A nanobody against an alphaproteobacterial globin

The surface this nanobody covers on its target, a globin from Alphaproteobacteria, has three parts. An exposed N-terminal strand pairs with the binder's CDR3 loop, backbone to backbone. The end of a helix lies beside that loop, and a helical patch rich in charged side chains faces CDR1, CDR2 and the framework.

The target sequence: MSDEKTITLYEAIGGDATVKALVHRFYQLMDTLPEAAHCRAIHPADLTESEEKFYDYITGYLGGPPVYMQKRGHPMLRRRHFVAEIGPQERDEWLLCFRRAMDETIAHEKLREIIGTPIEKLAHHMQNKE

The starting nanobody: QVQLVESGGGMVQPGGSLRLSCAASGFTVRDNEMSWVRRAPGKGPEWVSDISPYRGKTWYADSVKGRFTISRDNAKNTLYLQMNSLKPEDTALYYCARLIRREHLITIHWGQGTQVTVSS

Predicted starting complex, target first:
């Protein structure tokens, strides 16, 4: 006899505590890694608001409380997402920081791949829309 | 009806090995994403390892990578977990699980589990 339960990716990685750790570490890496200097340069000197916005976005992306929608309106539709322009170098540095932050905060390799693959595709998609 | 029956647990000393088995019925293991999940005393569930449908790509939790190996025998409709170099922190109830993923939702079907105890 088996049991059944449906959970979100948010729950699977550890909920709010994990998302906070992930987002905080992401911006720590961006702020400190020489390899991310170009990406860092296009961000504000104070990363507090950037961190808060990304926390809200990631929470919604993972199926957590819809904080991004409640605070900032609906996420961009694919065809209408004209977020800040990011060159290939800044994109790659952004992804480097994100992958390392996931490696340090999300223990399961498959969950990191599940979460990271659509974000990488989105980053490349926005680049190709220029 | 989906059924998952885990077996092969037991008591071992640190450094020992165990092989867990999971007999599945009501669905085809090859066609489904399958996982091992464990629950240590006083802790929530921890994903241990996964194997993809068809191609059989594998993933592991960082804590078990290099020590555990997930595999399947499609002819027997059975999932396996080979556990080597066992440590006391591997002590847990181990569940075989079928995962159905839709966007950010994961539906988990699991069995009753098999106990693994690693103690000196």
């Amino acid at each position: 006899m088996s049991d059944e339960k449906t959970i979100t990716l948010y729950e699977a990685i550890g909920g709010d505590a994990t998302v906070k750790a992930l987002v905080h570490r992401f911006y720590q890496l961006m702020d400190t890694l020489p390899e991310a200097a170009h990406c860092r340069a296009i961000h504000p000197a104070d990363l507090t608001e950037s961190e808060e916005k990304f926390y809200d976005y990631i929470t919604g992306y993972l199926g957590g409380p819809p904080v991004y929608m409640q605070k900032r309106g609906h996420p961009m539709l694919r065809r209408r997402h004209f977020v800040a322009e990011i060159g290939p170098q800044e994109r790659d540095e952004w992804l480097l920081c994100f992958r390392r932050a996931m490696d340090e905060t999300i223990a399961h390799e498959k969950l990191r791949e599940i979460i990271g693959t659509p974000i990488e595709k989105l980053a490349h998609h926005m680049q190709n829309k220029e | 009806q989906v059924q998952l029956v885990e077996s092969g647990g037991g008591m071992v000393q640190p450094g020992g090995s165990l092989r867990l088995s999971c007999a599945a019925s009501g669905f085809t293991v090859r066609d489904n994403e399958m996982s091992w999940v464990r629950r240590a005393p006083g802790k929530g569930p921890e994903w241990v390892s996964d194997i993809s449908p068809y191609r059989g790509k594998t993933w592991y939790a960082d804590s078990v990578k290099g020590r555990f190996t997930i595999s399947r025998d499609n002819a027997k409709n059975t999932l396996y977990l080979q556990m080597n170099s066992l440590k006391p922190e591997d002590t847990a109830l181990y569940y075989c699980a079928r995962l159905i993923r839709r966007e950010h939702l994961i539906t988990i079907h699991w069995g009753q589990g098999t106990q693994v105890t690693v103690s000196s």

Residues are numbered sequentially along each chain, not by an antibody scheme. Every structure and outcome here is computed, and none is measured. Each round edits the working design, the best binder so far.

Does Arg101Ile/Leu105Val/Thr107Tyr outperform the start? Arg101 rests on target Ile114, near the like charge of target Lys110. Leu105 and Thr107 both touch target Thr6, and Thr107 also meets target Glu4. The variant is predicted to underperform and is dropped. It has no reliable pose, so contacts cannot explain the loss.

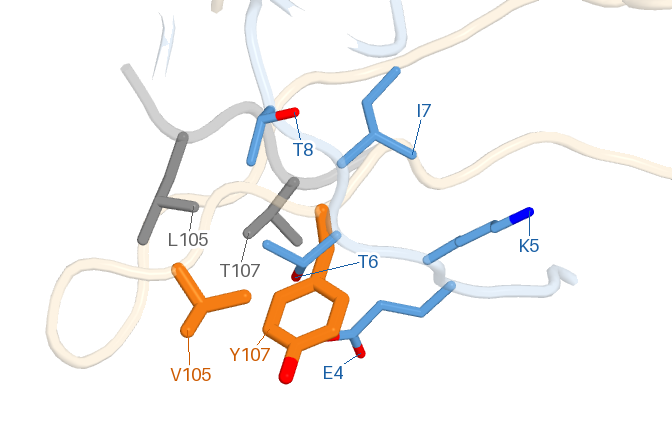
Thr107Tyr and Leu105Val are laid onto the earlier pose, with old side chains gray, new ones orange and target residues Glu4 to Thr8 blue. The close-ups each come from a single predicted structure, whose polar contacts are dashed; a bond that most other predictions lack is treated as absent in the text.

What would you expect from Trp59Ser/Thr107Ile/Ile108Val? Trp59 lies across target Glu109, Lys110 and Glu113, Thr107 hydrogen-bonds to target Thr6, and Ile108 leans on target Ile7. Expect weaker binding, so the start stays. No dependable complex emerges, though shrinking two packing side chains plausibly costs buried surface.

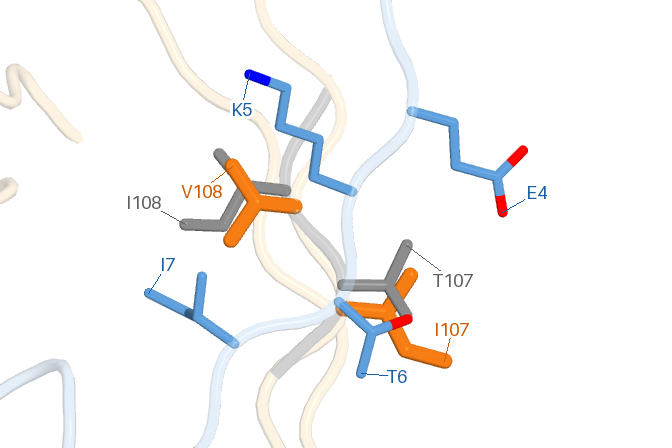
Ile108Val and Thr107Ile appear beside target Glu4 to Ile7.

Is Glu33Asp/Glu103Gly/His104Asn likely to harm binding? Glu33 forms a salt bridge with target Lys110, Glu103 grazes target Leu9, and His104 sits against target Leu9, Leu62 and Gly63. No, it is predicted to help, and it becomes the working design. Asp33 keeps the bridge, while Asn104 keeps the packing and adds a hydrogen bond to the backbone of target Tyr61. That bond may explain the gain, but the edits are not separated.

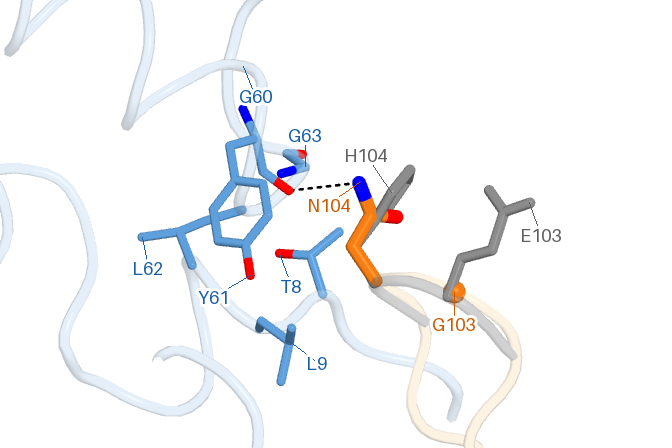
His104Asn and Glu103Gly are shown with target Thr8, Leu9 and Gly60 to Gly63.

How does Arg55Asp/Asn104Arg/Thr107Asp change binding? Arg55 has no lasting partner, Asn104 bonds to target Leu9 and Tyr61, and Thr107 touches target Glu4 and Thr6. It erodes predicted binding severely and is discarded. The pose is uncertain, but an aspartate at 107 could be repelled by target Glu4.

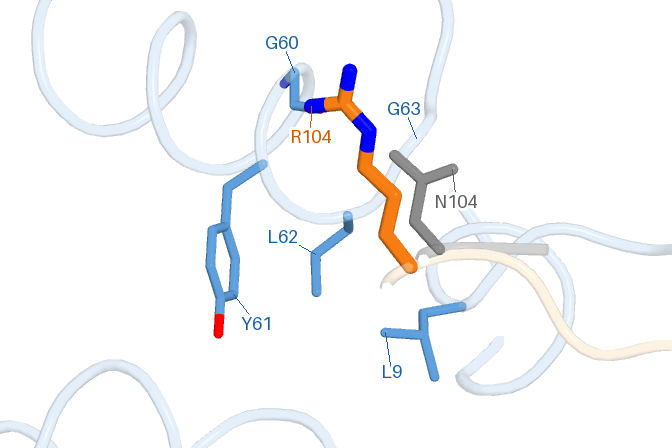
Asn104Arg is shown with target Leu9 and Gly60 to Gly63.

What does Tyr54Gly/Arg101Tyr/Asn104Arg do to affinity? Tyr54 makes no consistent contact, Arg101 touches target Ile114, and Asn104 holds its bond to target Tyr61. Predicted affinity rises greatly, and all three edits are carried forward. Tyr101 lies against both Lys110 and Ile114 of the target, and binder Asp50 gains a hydrogen bond to target His108. Arg104 still touches target Tyr61, without the bond. An aromatic ring probably suits the neighborhood of a lysine better than a positive charge does, though no edit can claim the credit alone.

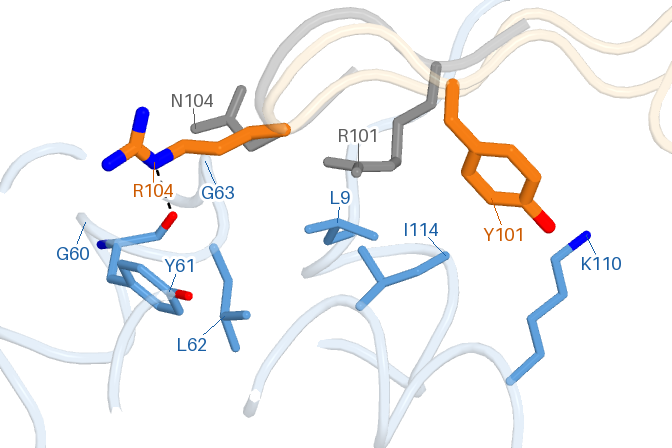
Asn104Arg and Arg101Tyr appear with target Leu9, Gly60 to Gly63, Lys110 and Ile114.

Is it correct that Gly103Val/Ile106His/Thr107Ser beats the working design? Gly103 only brushes target Leu9, Ile106 packs against it, and Thr107 bonds to target Thr6. No, it is predicted to fall far short and is set aside. With no trustworthy pose, we can only suspect that polar histidine is a poor partner for that leucine.

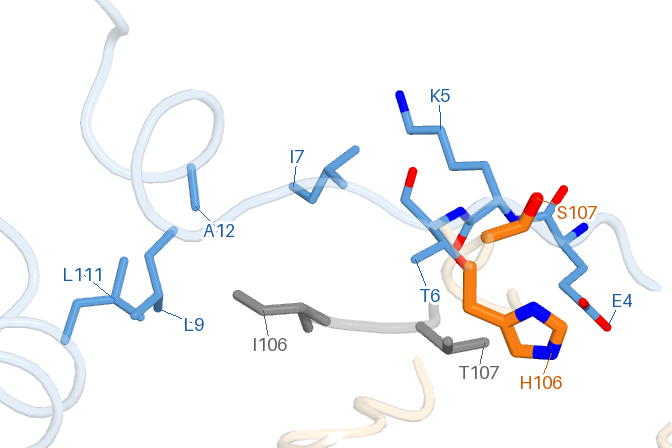
Ile106His and Thr107Ser are laid onto the earlier pose near target Glu4 to Ile7, Leu9, Ala12 and Leu111.

What should we expect of Asp33Ser/Tyr101Phe/Leu105Phe? Asp33 pairs with target Lys110, Tyr101 covers target Lys110 and Ile114, and Leu105 spans target Thr6 and Thr8. Expect much weaker binding, so nothing is kept. Both phenylalanines preserve the packing, but Ser33 hardly reaches the lysine, and binder Trp47 and Asp50 lose their hydrogen bonds to target His108. These polar losses are the likeliest cause.

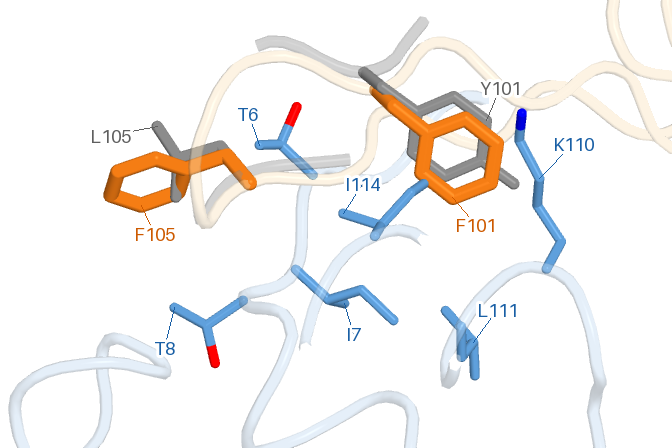
Tyr101Phe and Leu105Phe are drawn with target Thr6 to Thr8, Lys110, Leu111 and Ile114.

Is His109Lys likely to be harmful, given that the histidine touches and hydrogen-bonds to target Glu4? No, it is predicted to be neutral, and histidine stays. The lysine lies against target Ser2 and Glu4 without that bond, and binder Val2 loses its bond to target Ser2. Either these bonds matter little or a positive charge near the glutamate compensates.

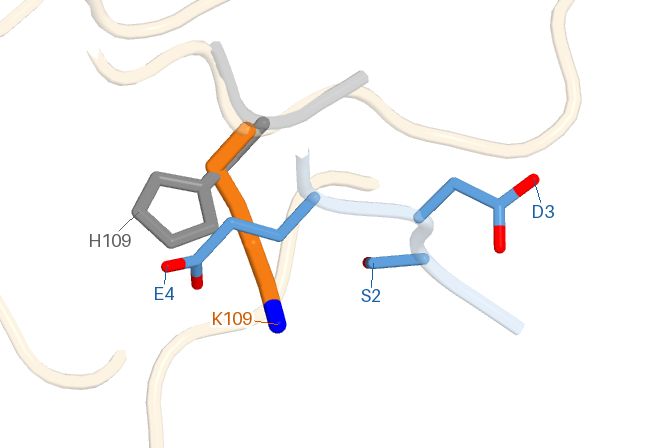
His109Lys is shown beside target Ser2, Asp3 and Glu4.

How does Asp50Tyr/Gly103Asp/Ile106Val change binding? Asp50 bonds to target His108 and touches target Lys110, while Gly103 skims target Leu9 and Ile106 presses on it. It erodes predicted binding sharply and is rejected. Tyr50 touches both old partners but makes no hydrogen bond, Asp103 remains peripheral, and Val106 falls short of the leucine. Binder Lys57 also loses its salt bridge to target Glu113, so several losses probably add up.

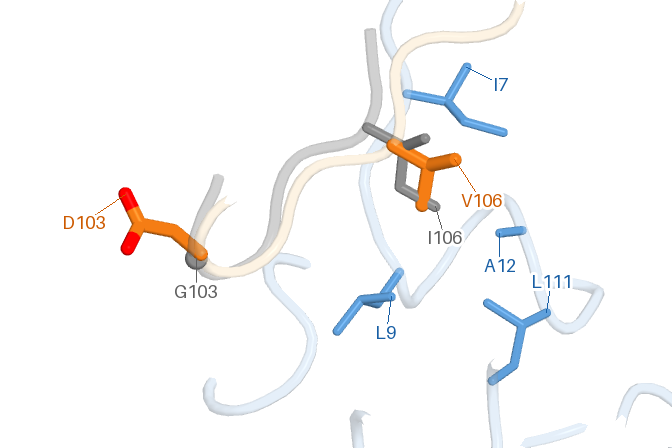
Ile106Val and Gly103Asp appear with target Ile7, Leu9, Ala12 and Leu111.

What does Arg104Asn do to affinity? The arginine lies along target Tyr61, Leu62 and Gly63, its backbone bonded to target Leu9. The edit raises predicted affinity and joins the working design. Asparagine regains packing against the target's Leu9 and the bond to its Tyr61 backbone, so a short amide seems the better fit. This also suggests that the fifth round's gain comes from Arg101Tyr, Tyr54Gly or both.

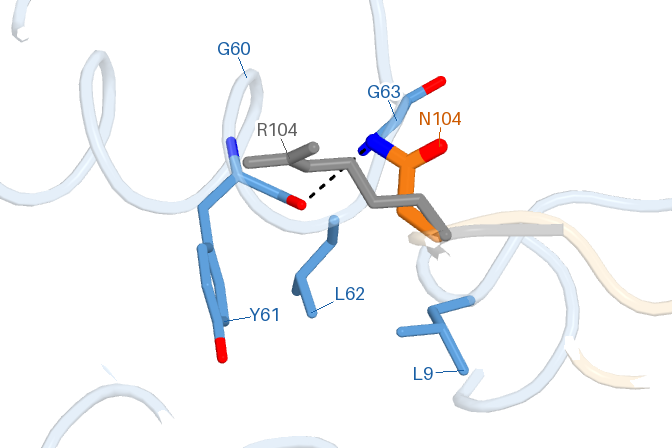
Arg104Asn is drawn with target Leu9 and Gly60 to Gly63.

Does Asp33Thr/Asn104Ser/Ile108Leu outperform the working design? Asp33 bridges to target Lys110, Asn104 nestles against the target's helix end, and Ile108 contacts target Ile7. No, it is predicted to do far worse and is dropped. Leu108 keeps its contacts, but Thr33 offers a hydrogen bond in place of the salt bridge, and Ser104 retains only the backbone bond to target Leu9. Lost charge and lost packing may both contribute.

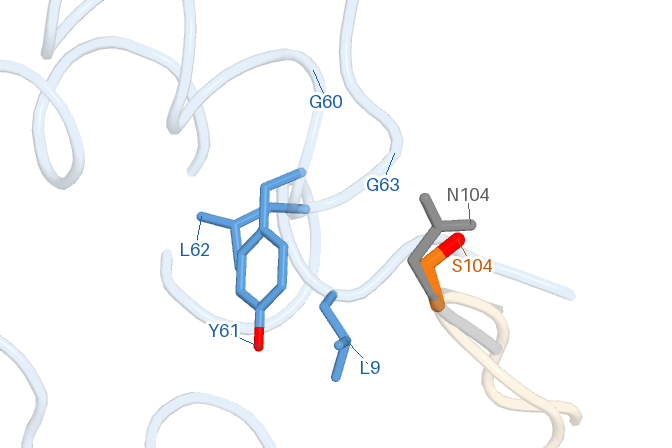
Asn104Ser appears with target Leu9 and Gly60 to Gly63.

What would you expect from Ile106Val alone? The isoleucine pairs its backbone with target Ile7 and sets its side chain against target Leu9. Expect weaker binding, so isoleucine stays. Valine keeps the pairing but loses the leucine contact, and binder Trp59 loses its packing with target Glu113. One carbon of hydrophobic reach appears to matter.

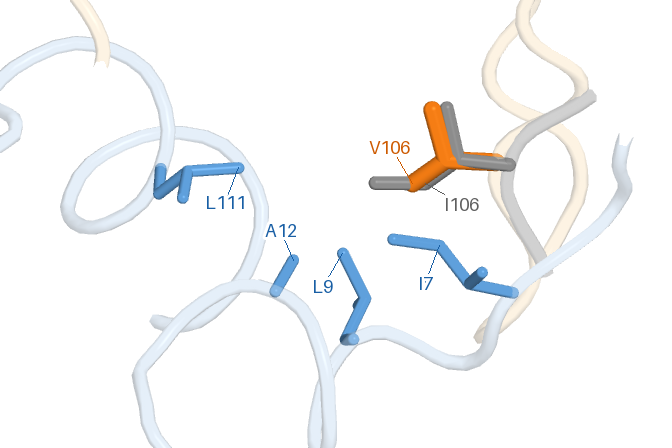
Ile106Val is shown with target Ile7, Leu9, Ala12 and Leu111.

Is Thr107Asn/Ile108Tyr/His109Asp likely to hurt? Thr107 and His109 both touch target Glu4, and Ile108 rests on target Ile7. Yes, the predicted harm is large, and the edits are discarded. Asn107 bonds to target Glu4 and Thr6, and Tyr108 keeps the old contacts, but Asp109 puts a negative charge beside that glutamate. Binder Trp110 also loses its backbone bond to target Asp3. Repulsion and a fraying strand pair are plausible causes.

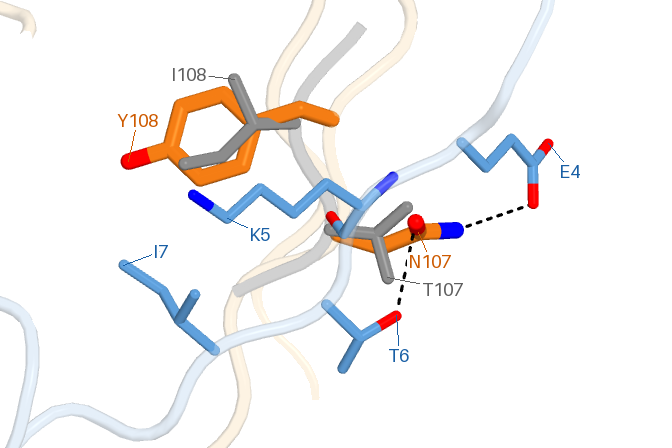
Ile108Tyr and Thr107Asn are drawn beside target Glu4 to Ile7.

How does Asp50Thr/Leu105His/Thr107Asn alter binding? Asp50 bonds to target His108, Leu105 covers target Thr6 and Thr8, and Thr107 meets target Glu4 and Thr6. It erodes predicted binding heavily and is not kept. His105 and Asn107 retain their partners, but Thr50 scarcely reaches the target histidine, and binder Lys57 and Trp59 let go of target Glu113. The damage seems to lie on the charged patch.

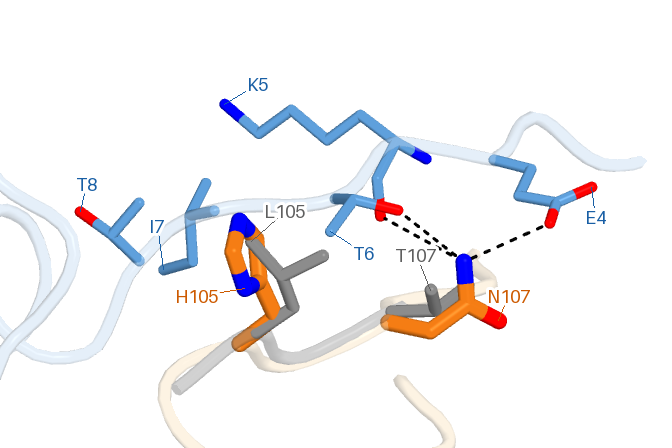
Thr107Asn and Leu105His appear beside target Glu4 to Thr8.

What happens to affinity with Asp50Leu/Leu105Ile/Ile106Thr? Asp50 engages target His108 and Lys110, Leu105 lies over target Thr6 and Thr8, and Ile106 meets target Leu9. Predicted affinity drops steeply, and the working design stands. The variant cannot be placed with confidence, but leucine's side chain cannot hydrogen-bond, and threonine is short and polar for a hydrophobic contact.

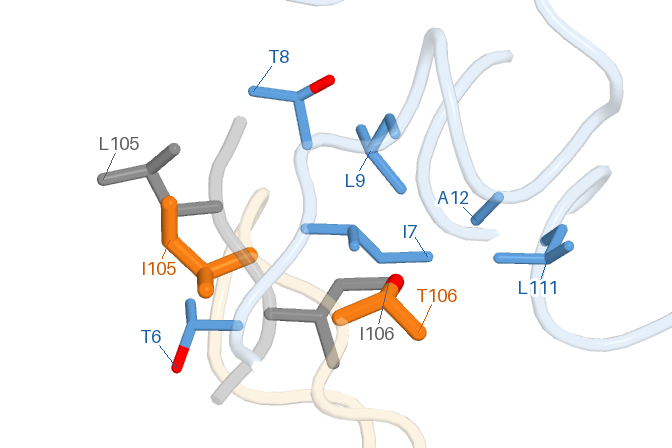
Ile106Thr and Leu105Ile are shown with target Thr6 to Leu9, Ala12 and Leu111.

Is it fair to say that Asp33Gly/Asp50Ser/Asn104Gly outperforms the working design? The old side chains bond to target Lys110, His108 and Tyr61, respectively. No, it is predicted to underperform by a wide margin and is set aside. No clear binding pose results, perhaps because three polar anchors are cut back at once.

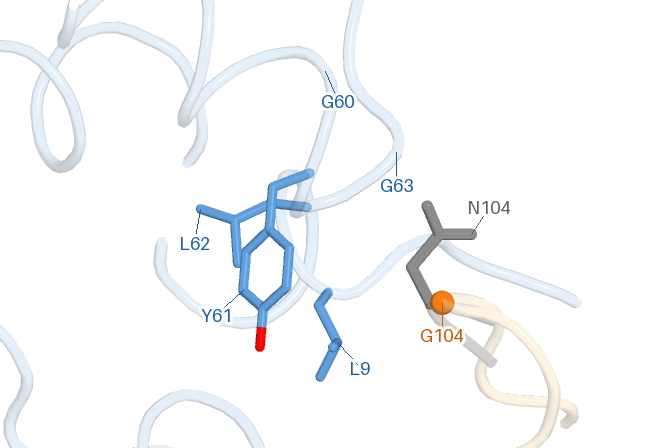
Asn104Gly is drawn with target Leu9 and Gly60 to Gly63.

What would you expect of Thr107Gln, where the threonine leans on target Glu4 and bonds to target Thr6? Expect roughly unchanged binding, so threonine remains. Glutamine bonds to target Glu4 instead, and the backbone of binder Leu4 gains a bond to target Ser2. One set of polar contacts apparently substitutes for another.

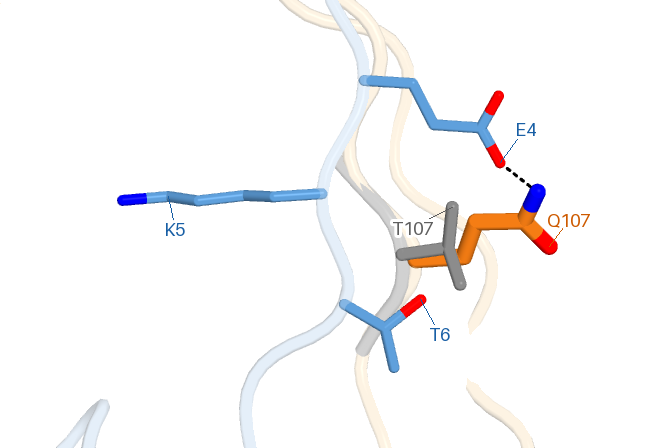
Thr107Gln appears beside target Glu4, Lys5 and Thr6.

Is Ile106Gln likely to be harmful, with the isoleucine paired to target Ile7 and touching target Leu9? Yes, predicted binding is far weaker, and the edit is rejected. The backbone bond survives, but the leucine contact goes, as does the bond from binder Trp59 to target Glu113. Glutamine is long enough, so what it lacks is probably hydrophobic character.

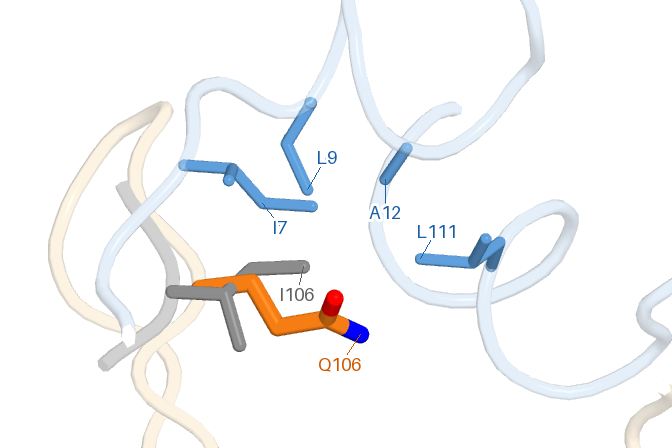
Ile106Gln is shown with target Ile7, Leu9, Ala12 and Leu111.

The best design overall comes from the tenth round and carries Glu33Asp/Tyr54Gly/Arg101Tyr/Glu103Gly/His104Asn. It is predicted to bind far better than the start, with a confidently modelled interface.

Its sequence: QVQLVESGGGMVQPGGSLRLSCAASGFTVRDNDMSWVRRAPGKGPEWVSDISPGRGKTWYADSVKGRFTISRDNAKNTLYLQMNSLKPEDTALYYCARLIYRGNLITIHWGQGTQVTVSS

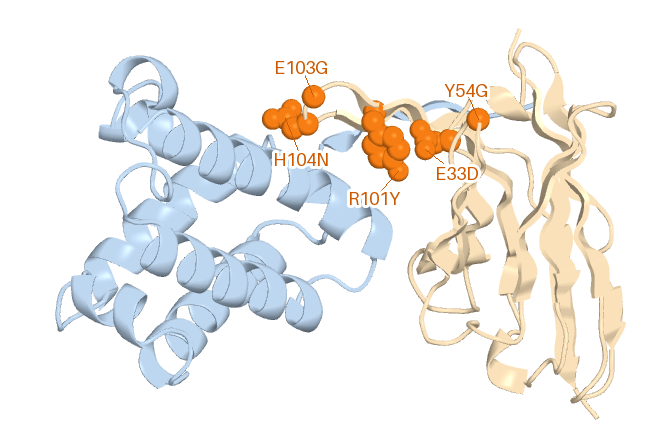
The final complex shows the target in pale blue and the binder in pale orange, with side chains that differ from the start as orange spheres.

What, then, does this target want? Along its strand, the predictions favor backbone pairing of binder positions 104, 106, 108 and 110 with target Leu9, Ile7, Lys5 and Asp3. Single edits give the firmest lessons: isoleucine at 106 beats shorter valine and polar glutamine, and asparagine at 104, bonding to the target's helix end, beats arginine. Binder positions 107 and 109 each tolerate a polar alternative, glutamine and lysine respectively.

On the charged patch, where the evidence comes from grouped edits, the predictions favor an acid at binder position 33 for target Lys110, aspartate at 50 for target His108, and an aromatic ring at 101 over target Lys110 and Ile114, with binder Lys57 and Trp59 holding target Glu113. They disfavor designs that trim these anchors, give up the packing against target Leu9, or bring a negative charge near target Glu4.